# Reading a helical interface around an exposed arginine

The most distinctive residue of this site is an arginine: a long, positively charged side chain on a helix, with a phenylalanine beside it and nonpolar residues close by. It belongs to a tetratricopeptide repeat protein from *Streptomyces*, a family built from stacked pairs of helices. The sequence shown may be one domain of it.

Target sequence: MRGRRPRRGPRERAGNAPHSGGRPQRTDLRLNAQGRHPEAEALAREALAAHRELDRFTVVLRLGLARSLNGQSRHEEALAEAERTDELHRGLPEEQRGPETGAIQLATATALLGLDRSTEARTHAETAHAACRAAFGPAHHRTSEARELLDRMQGA

The arginine is R56 and its neighbor is F57. V60 and L61 follow on the same helix, L43 and A47 lie on another, and a loop carries A139, H140 and H141. A binder therefore met three kinds of surface: a charge, a greasy patch and a pair of histidines.

The starting binder was a 91-residue minibinder.

Starting binder: MSSEDEEREAVREDLAELIAILARVLRKMREAGLSEASIRRIIHLYIRYFKLIFGEDEFRPVFKDFDFDSWFKDFEGFKYFEEEFYEFEED

This is the structural model for those sequences.
Amino acid sequence: MRGRRPRRGPRERAGNAPHSGGRPQRTDLRLNAQGRHPEAEALAREALAAHRELDRFTVVLRLGLARSLNGQSRHEEALAEAERTDELHRGLPEEQRGPETGAIQLATATALLGLDRSTEARTHAETAHAACRAAFGPAHHRTSEARELLDRMQGA
Amino acid sequence: MSSEDEEREAVREDLAELIAILARVLRKMREAGLSEASIRRIIHLYIRYFKLIFGEDEFRPVFKDFDFDSWFKDFEGFKYFEEEFYEFEED
């Protein structure tokens, strides 16, 4: 075991010693980024089963599910989940809605592109970029993701 | 304040709002009679999902400043909720 705990952490000598598996949080945070989409899917489905309310948190969970399905190239399923998510999001009282419009549109565009529905995908990706930029600004990683998707469609 | 600082602050405020929603749901589960052990399992699940979706760097400052005592008055499971959020600050 290596100088992990910083407890104010004296001892990081020679750099931090690696430890097996890292902290669980770091491992979990990398699931979709490292292509571990089935683990992200399983976690989202388990969370949805436990979360009985139909509120903004349900929107967040279903969005995560849609993204994991897109990551597995299960685009028909991802599209269906993104559409359900959009219905729930738009149906929430205004004061209960969060800034998920852009991310929902991004998941929709990604699914449509995977289904070879490029004209529809582009429309949704443009909407996603505008919404993400409005909600989070131009530097946010979600805004960059939407821009990258648009760039890919220009090459297609 | 720079444009980037404003964007980061907006993200943190949004995360705090999501945590408030979670706290309200957990309170409803307690009122519905779910056991402390069941609620603890659900808290662990929500924490893992939050960290997966939002990333630890955006997530951790919000939880350090969130007023769990105000939201979880008389909820014995609060200790486990707080412990789960802080256990992963270590290397």
């Amino acid at each position: 075991m290596r100088g992990r705990r910083p407890r104010r952490g004296p001892r990081e000598r020679a750099g931090n010693a690696p430890h097996s598996g890292g902290r669980p949080q770091r491992t979990d945070l990398r699931l979709n980024a490292q292509g571990r989409h089935p683990e992200a899917e399983a976690l989202a489905r388990e969370a949805l089963a436990a979360h009985r309310e139909l509120d903004r948190f349900t929107v967040v969970l279903r969005l995560g599910l849609a993204r994991s399905l897109n990551g597995q190239s299960r685009h028909e399923e991802a599209l269906a989940e993104a559409e359900r998510t959009d219905e729930l999001h738009r149906g929430l009282p205004e004061e209960q809605r969060g800034p998920e419009t852009g991310a929902i549109q991004l998941a929709t565009a990604t699914a449509l592109l995977g289904l070879d529905r490029s004209t529809e995908a582009r429309t949704h990706a443009e909407t996603a970029h505008a919404a993400c930029r409005a909600a989070f600004g131009p530097a946010h990683h979600r805004t960059s993701e939407a821009r990258e998707l648009l760039d890919r469609m220009q090459g297609a | 304040m720079s444009s980037e600082d404003e964007e980061r602050e907006a993200v943190r405020e949004d995360l705090a709002e999501l945590i408030a929603i979670l706290a309200r749901v957990l309170r409803k589960m307690r009122e519905a009679g779910l056991s402390e052990a069941s609620i603890r399992r659900i808290i662990h699940l929500y924490i893992r999902y939050f960290k997966l979706i939002f990333g630890e760097d955006e997530f951790r400052p919000v939880f350090k400043d969130f007023d769990f005592d105000s939201w979880f008055k008389d909820f014995e499971g609060f200790k486990y909720f707080e412990e789960e959020f802080y256990e992963f600050e270590e290397d």

Its helices 1 and 2 made most of the modelled contacts. All poses and rankings here came from a computer model that judged predicted interfaces, not from experiments, so whether any design really binds is unknown. Each variant was compared with the parent sequence, the best design up to that point.

## Around R56 and F57

The variant L18->F + Y46->R + F50->I ranked worse than the parent sequence, which was kept. In the parent, the binder's L18 packed on R56 and V60, Y46 hydrogen-bonded to H51 and lay against F57, and F50 also packed on F57. The model found no reliable placement for the variant. Two aromatic side chains facing F57 had been lost, which may have weakened that patch, though the three changes cannot be separated.

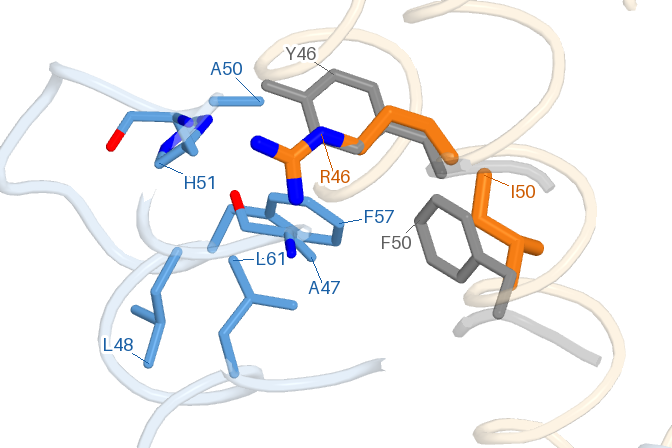
Close-up of Y46->R and F50->I on the earlier design's pose, with the old side chains gray, the new ones orange, and target residues including H51, F57 and A47 blue. Only one of the repeated predictions is pictured each time, with dashes for its possible hydrogen bonds; the text follows the consensus of the predictions, so the two can differ.

The variant L18->Y + E90->A underperformed in silico, and the parent sequence stayed. L18 sat on helix 1 against R56 and V60, while E90, in a loop near the binder's end, had no steady target contact. No dependable pose emerged for the variant. Tyrosine is bulkier and more polar than leucine, so it may have suited the space beside V60 poorly.

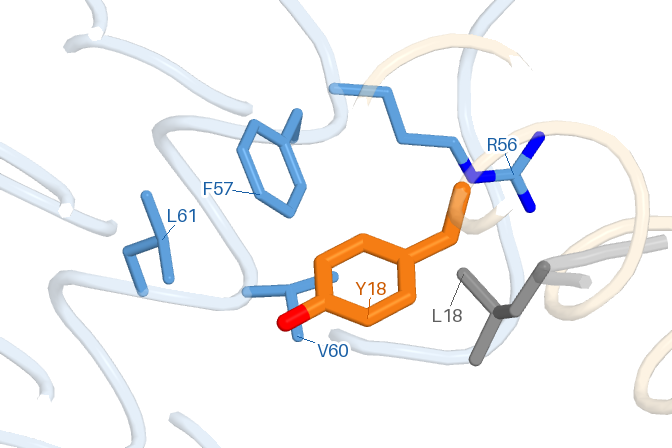
Close-up of L18->Y with target residues R56, F57, V60 and L61.

The variant D14->Y + Y46->L was inferior by the score, and neither change was carried forward. D14, on helix 1, had formed a salt bridge with R56 and packed on P99, with the like charge of E100 nearby. Y46 had supplied its hydrogen bond to H51 and its contact with F57. The new pose was too uncertain to read, but tyrosine cannot replace aspartate's negative charge opposite R56, a plausible part of the loss.

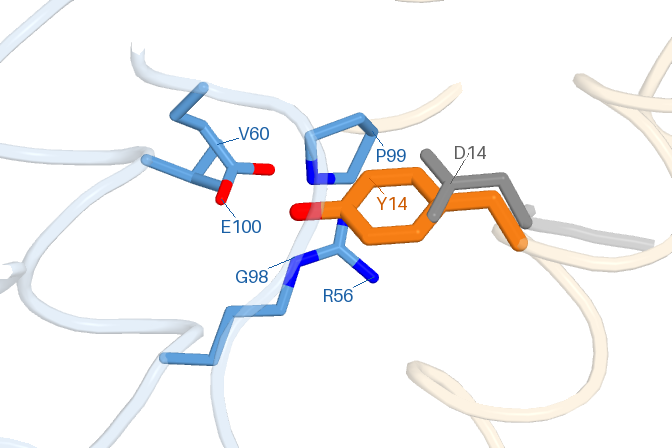
Close-up of D14->Y on the earlier design's pose, with target residues R56, V60, P99 and E100 among those drawn.

## From the G137 loop back to V60

The variant E7->K + E90->Q ranked worse, leaving the parent sequence unchanged. E7, near the start of helix 1, had packed on G137 in the target's loop; E90 again had no steady partner. The change at position 7 reversed a charge, but with no trustworthy pose the contacts did not explain the result.

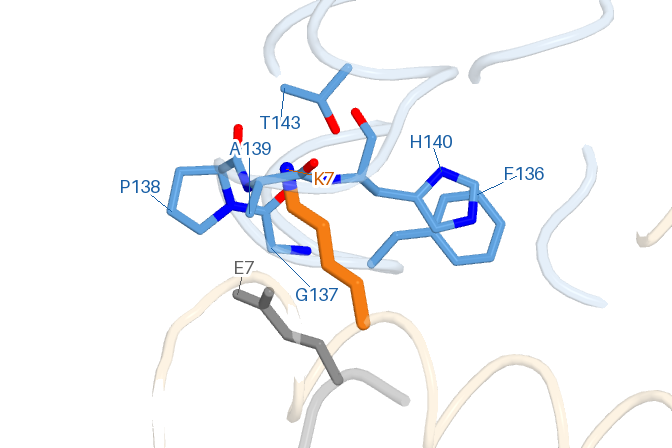
Close-up of E7->K on the earlier design's pose, with target residues including F136, G137, A139 and H140.

The variant L18->T + M29->I also underperformed in silico and was set aside. L18 had covered R56 and V60, whereas M29, further along helix 1, made only marginal contact with A50. The model could not place the variant confidently. Threonine is smaller and more polar than leucine, so it probably offered V60 less nonpolar surface.

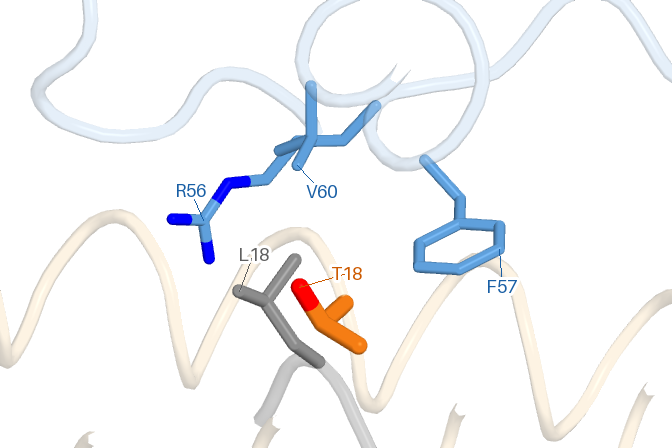
Close-up of L18->T on the earlier design's pose, with target residues R56, F57 and V60.

The variant L18->F + F88->I was inferior by the score, so the parent sequence remained. F88, on helix 5, had no steady contact with the target, which left L18 as the only changed residue with a clear role there. The variant's pose was again unreliable. Phenylalanine is nonpolar like leucine but larger, so size may have been the difficulty.

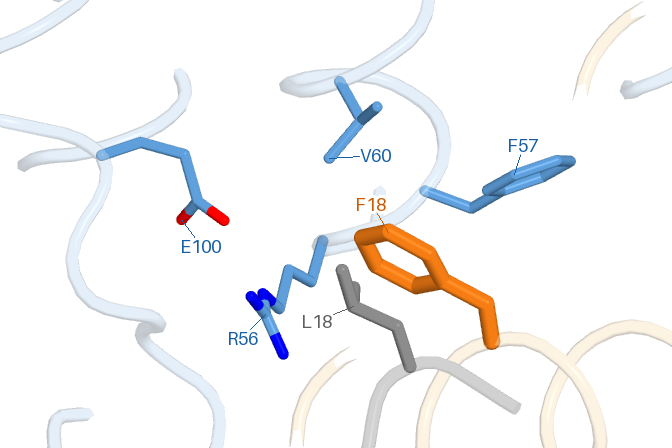
Close-up of L18->F with target residues R56, F57, V60 and E100.

## The H51 edge and the face of helix 2

The variant V25->I + I53->K ranked worse than the parent sequence and was not kept. On helix 1, V25 had packed on H51; on helix 2, I53 had only grazed G64 and R142. No confident arrangement was found for the variant. Lysine would have brought a positive charge toward R142, and that like charge may have counted against it, although V25->I could have contributed too.

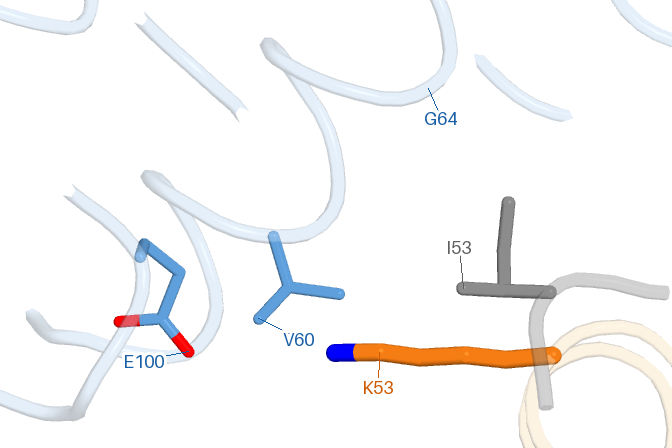
Close-up of I53->K on the earlier design's pose, with target residues V60, G64 and E100.

The variant F50->Y + E90->D underperformed in silico, and the parent sequence was retained. F50 had packed on F57 from helix 2, while E90 had no steady target contact. The model gave no firm pose to compare. Tyrosine keeps the ring but adds a polar hydroxyl, which may have been unwelcome in a nonpolar contact.

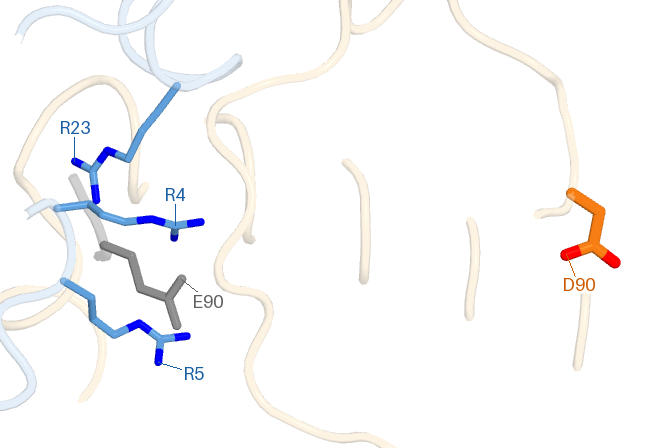
Close-up of E90->D on the earlier design's pose, with target residues R4, R5 and R23.

## The histidine loop and helix 1

The variant A10->L + V11->K + I53->A ranked far better and became the parent sequence, carrying all three changes forward. Before, A10 had no steady target contact, and V11 and I53 made only faint ones. Afterward, neither L10 nor K11 had a steady contact, and A53 only grazed R30 of the target. The pose had shifted, however: V25 now packed on E53, Y49 on F57, and the backbones of L52 and the target's L31 were hydrogen-bonded. Y49 lost A44 and L52 lost A40. The new side chains' own contacts did not explain so large a predicted gain, and no single change could be credited.

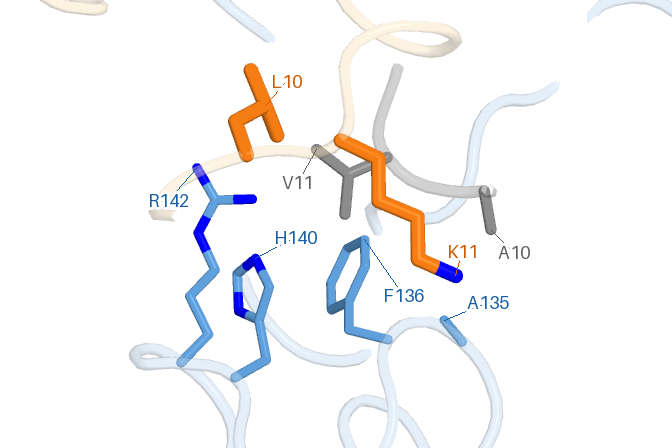
Close-up of V11->K and A10->L with target residues A135, F136, H140 and R142.

The variant E7->A + I21->L was superior by the score, and both changes joined the parent sequence. E7 had by then only a slight contact with A139; in its place, the backbone of A7 hydrogen-bonded to H141. Position 21 moved from packing on R56 to packing on D55. As the pose shifted, E6 packed on A139, the backbone of R8 hydrogen-bonded to H140, and E9 formed a salt bridge with R142, while D14 lost its salt bridge with R56. The added loop contacts may have outweighed that loss, but the two changes were not tested apart.

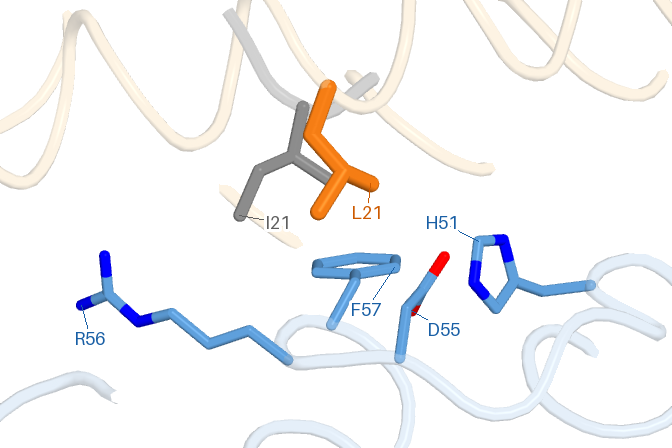
Close-up of I21->L with target residues H51, D55, R56 and F57.

The variant E6->S + A7->N + D14->Q ranked far worse, and the parent sequence stood. E6 had packed on A139 and its backbone had hydrogen-bonded to H141, as had the backbone of A7; D14 had packed on P99. No credible pose was available for the variant. It removed two negative charges from the side of helix 1 near the histidine loop and R56, which may have hurt, though the share of each change was unknown.

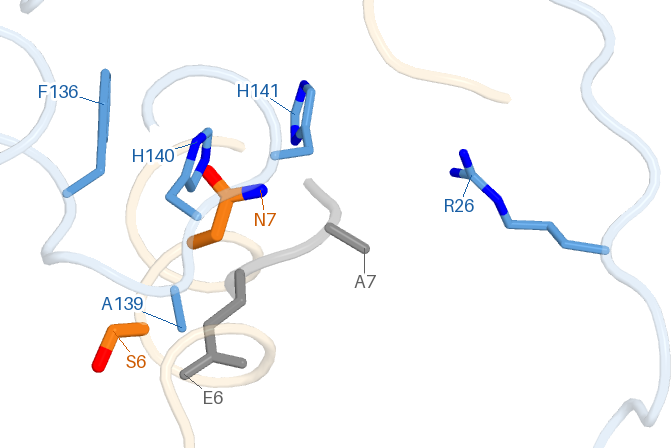
Close-up of E6->S and A7->N on the earlier design's pose, with target residues including A139, H140 and H141.

The variant E6->R + F54->L + E58->D underperformed by a wide margin in silico and was dropped. E6 had the loop contacts just described, F54 on helix 2 had packed on V60, and E58 on helix 3 had barely reached the target's R30. With no reliable pose, the cause stayed open. One possibility was the reversed charge at position 6, close to the loop's basic R142.

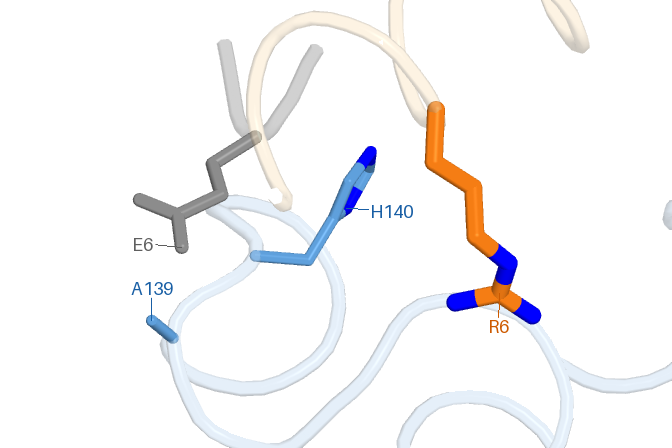
Close-up of E6->R on the earlier design's pose, with target residues A139 and H140.

The variant D14->E + L22->A ranked better, so both changes entered the parent sequence. D14 had packed on P99, whereas E14 hydrogen-bonded to H140 and H141. Position 22 packed on F57 both before and after, despite the smaller side chain. In the shifted pose, L10 now packed on A139 and H140, and K11 on H141; R8 lost its backbone bond to H140, and E9 lost its contacts with R30 and H141. Glutamate keeps aspartate's charge on a longer side chain, which may have helped it reach the histidines, but L22->A arrived with it.

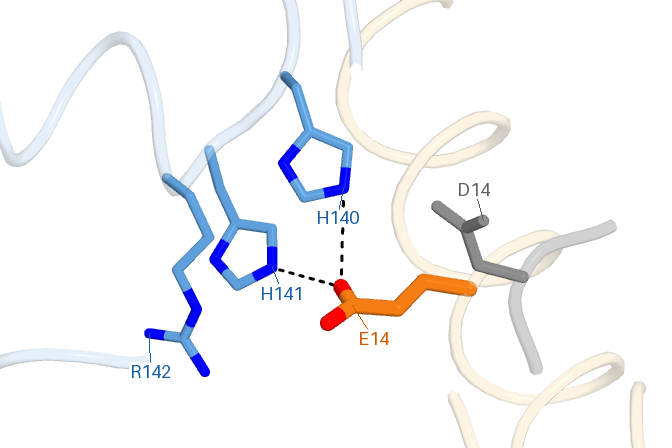
Close-up of D14->E, with the old binder laid onto the new pose and target residues H140, H141 and R142.

## Helix 2 against L43 and A47

The variant L52->V + F72->V came out level with the parent sequence, which was kept. L52 had packed on R36, E39, A40 and L43, and V52 packed on the same four residues even though the pose shifted. F72, on helix 4, had no steady target contact before or after the change. Valine is smaller but still nonpolar, which probably explains why the contact survived.

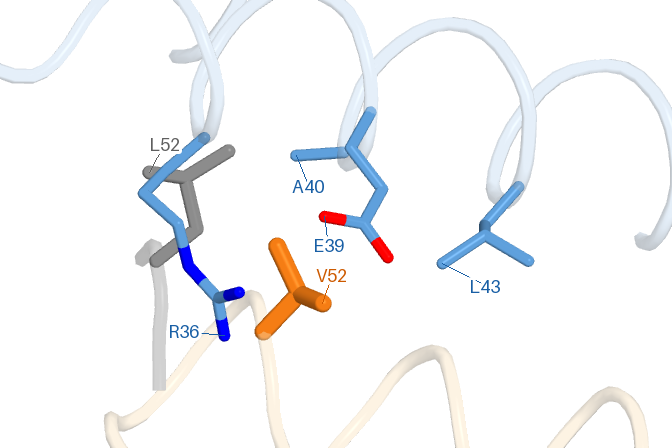
Close-up of L52->V with target residues R36, E39, A40 and L43.

The variant L45->F + A53->L + Y80->W was far inferior by the score, and none of it was retained. L45 had packed on E46 and A47 from helix 2, while A53 and Y80 had no steady target contact. The model reached no confident pose. All three changes added bulk, and the larger ring at position 45 may have crowded its neighbors, but the result could not be assigned to it alone.

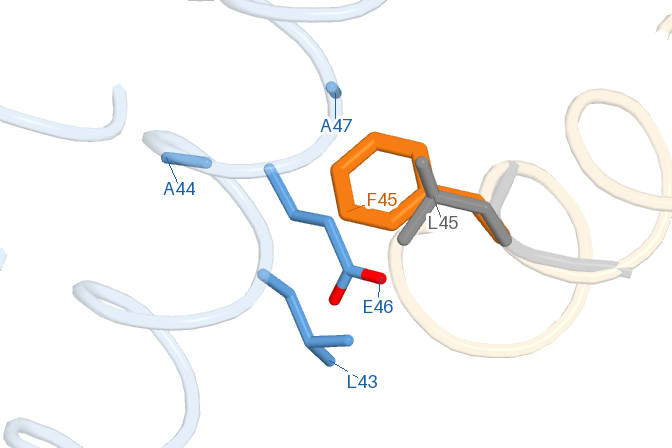
Close-up of L45->F on the earlier design's pose, with target residues L43, A44, E46 and A47.

The variant R30->F + F81->L ranked about the same, and the parent sequence was left as it was. The binder's R30, on helix 1, and F81, on helix 5, had no steady contact with the target, nor did their replacements. The unchanged ranking fitted their position away from the interface.

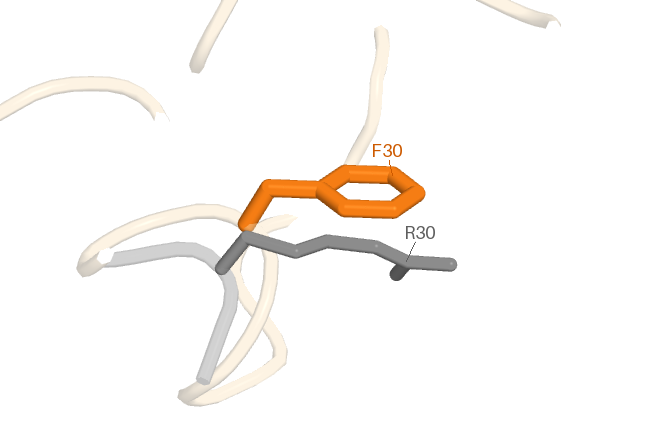
Close-up of R30->F, with no target residue close enough to be drawn.

## Where helix 1 meets the loop and R56

The variant L10->I + L18->Q + L21->A ranked far worse, and the parent sequence was kept. L10 had packed on A139 and H140, L18 on V60, and L21 on R56 and F57. The model placed the variant differently, and all three positions lost their steady contacts. Glutamine is polar and alanine small, so helix 1 probably had too little nonpolar surface left to hold the earlier pose.

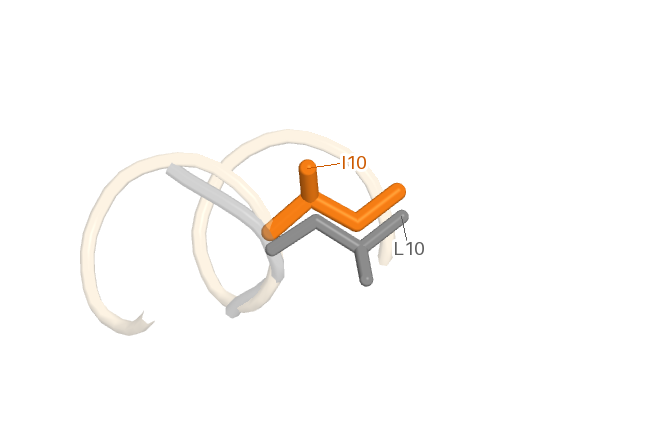
Close-up of L10->I, with the old binder laid onto the new pose and no target residue close enough to be drawn.

The variant A7->Y + L21->I underperformed heavily in silico, and neither change was adopted. A7 had only lightly touched A139, while Y7 packed on H140 and H141. Position 21 kept R56 but lost F57. L18 gained R56 and V25 gained E53, yet E14 came near the like charge of E100, and E6 and L10 lost A139 while K11 lost H141. The bulky tyrosine may have displaced its neighbors from the loop, though L21->I could also have played a part.

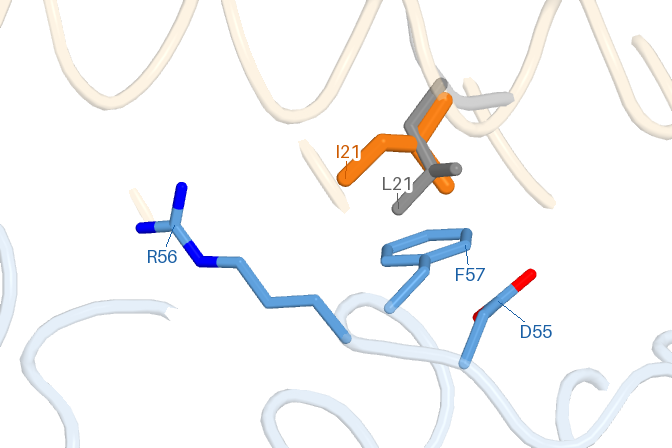
Close-up of L21->I, with the old binder laid onto the new pose and target residues D55, R56 and F57.

The best design overall was therefore the parent sequence set by D14->E + L22->A. Relative to the starting binder, it carried E7->A, A10->L, V11->K, D14->E, I21->L, L22->A and I53->A, and its predicted ranking was far better.

Final binder: MSSEDEARELKREELAELIALAARVLRKMREAGLSEASIRRIIHLYIRYFKLAFGEDEFRPVFKDFDFDSWFKDFEGFKYFEEEFYEFEED

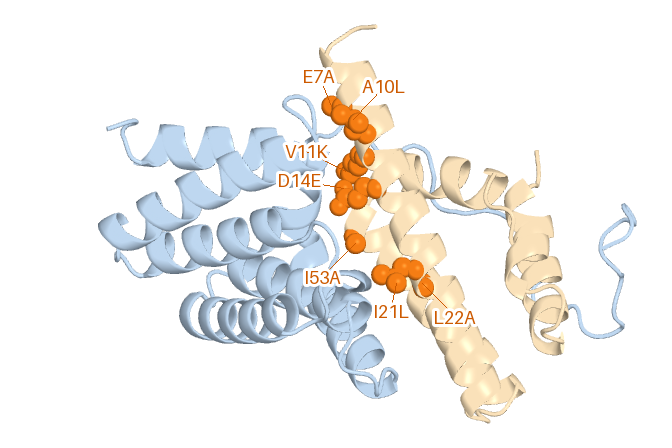
The whole final complex, with the target pale blue, the binder pale orange, and the side chains that differ from the start shown as orange spheres.

## What this target wants from a binder

Every variant combined at least two changes, so these lessons are what the predictions favored, not isolated effects.

Along helix 1, they favored medium-sized nonpolar side chains facing V60, R56 and F57. Leucine at position 18 was never successfully replaced: phenylalanine, tyrosine, threonine and glutamine all appeared in lower-ranked variants. Leucine also looked the best choice at position 21, where alanine and a return to isoleucine both accompanied large losses.

Near the histidine loop, position 14 seemed to want a negative charge. Glutamate contacted H140 and H141 in the best design, while tyrosine and glutamine occurred in losing variants. E17 supplied the salt bridge to R56 in that final model. Leucine at position 10 packed on A139 and H140. Alanine suited position 7 better than lysine, asparagine or tyrosine in the combinations tried, and replacing E6 looked risky.

On helix 2, F50 and Y46 offered aromatic surface to F57, and every replacement tried there came with a worse ranking. L45 covered E46 and A47, where added bulk was suspect. Position 52 was more forgiving, since valine kept leucine's contacts. Position 53 favored small alanine over lysine or leucine, again with other changes present.

The patterns to avoid were polar or oversized side chains at position 18, loss of negative charge at position 14, and bulk at position 7. Changes at positions that never touched the target offered little to learn about the interface itself.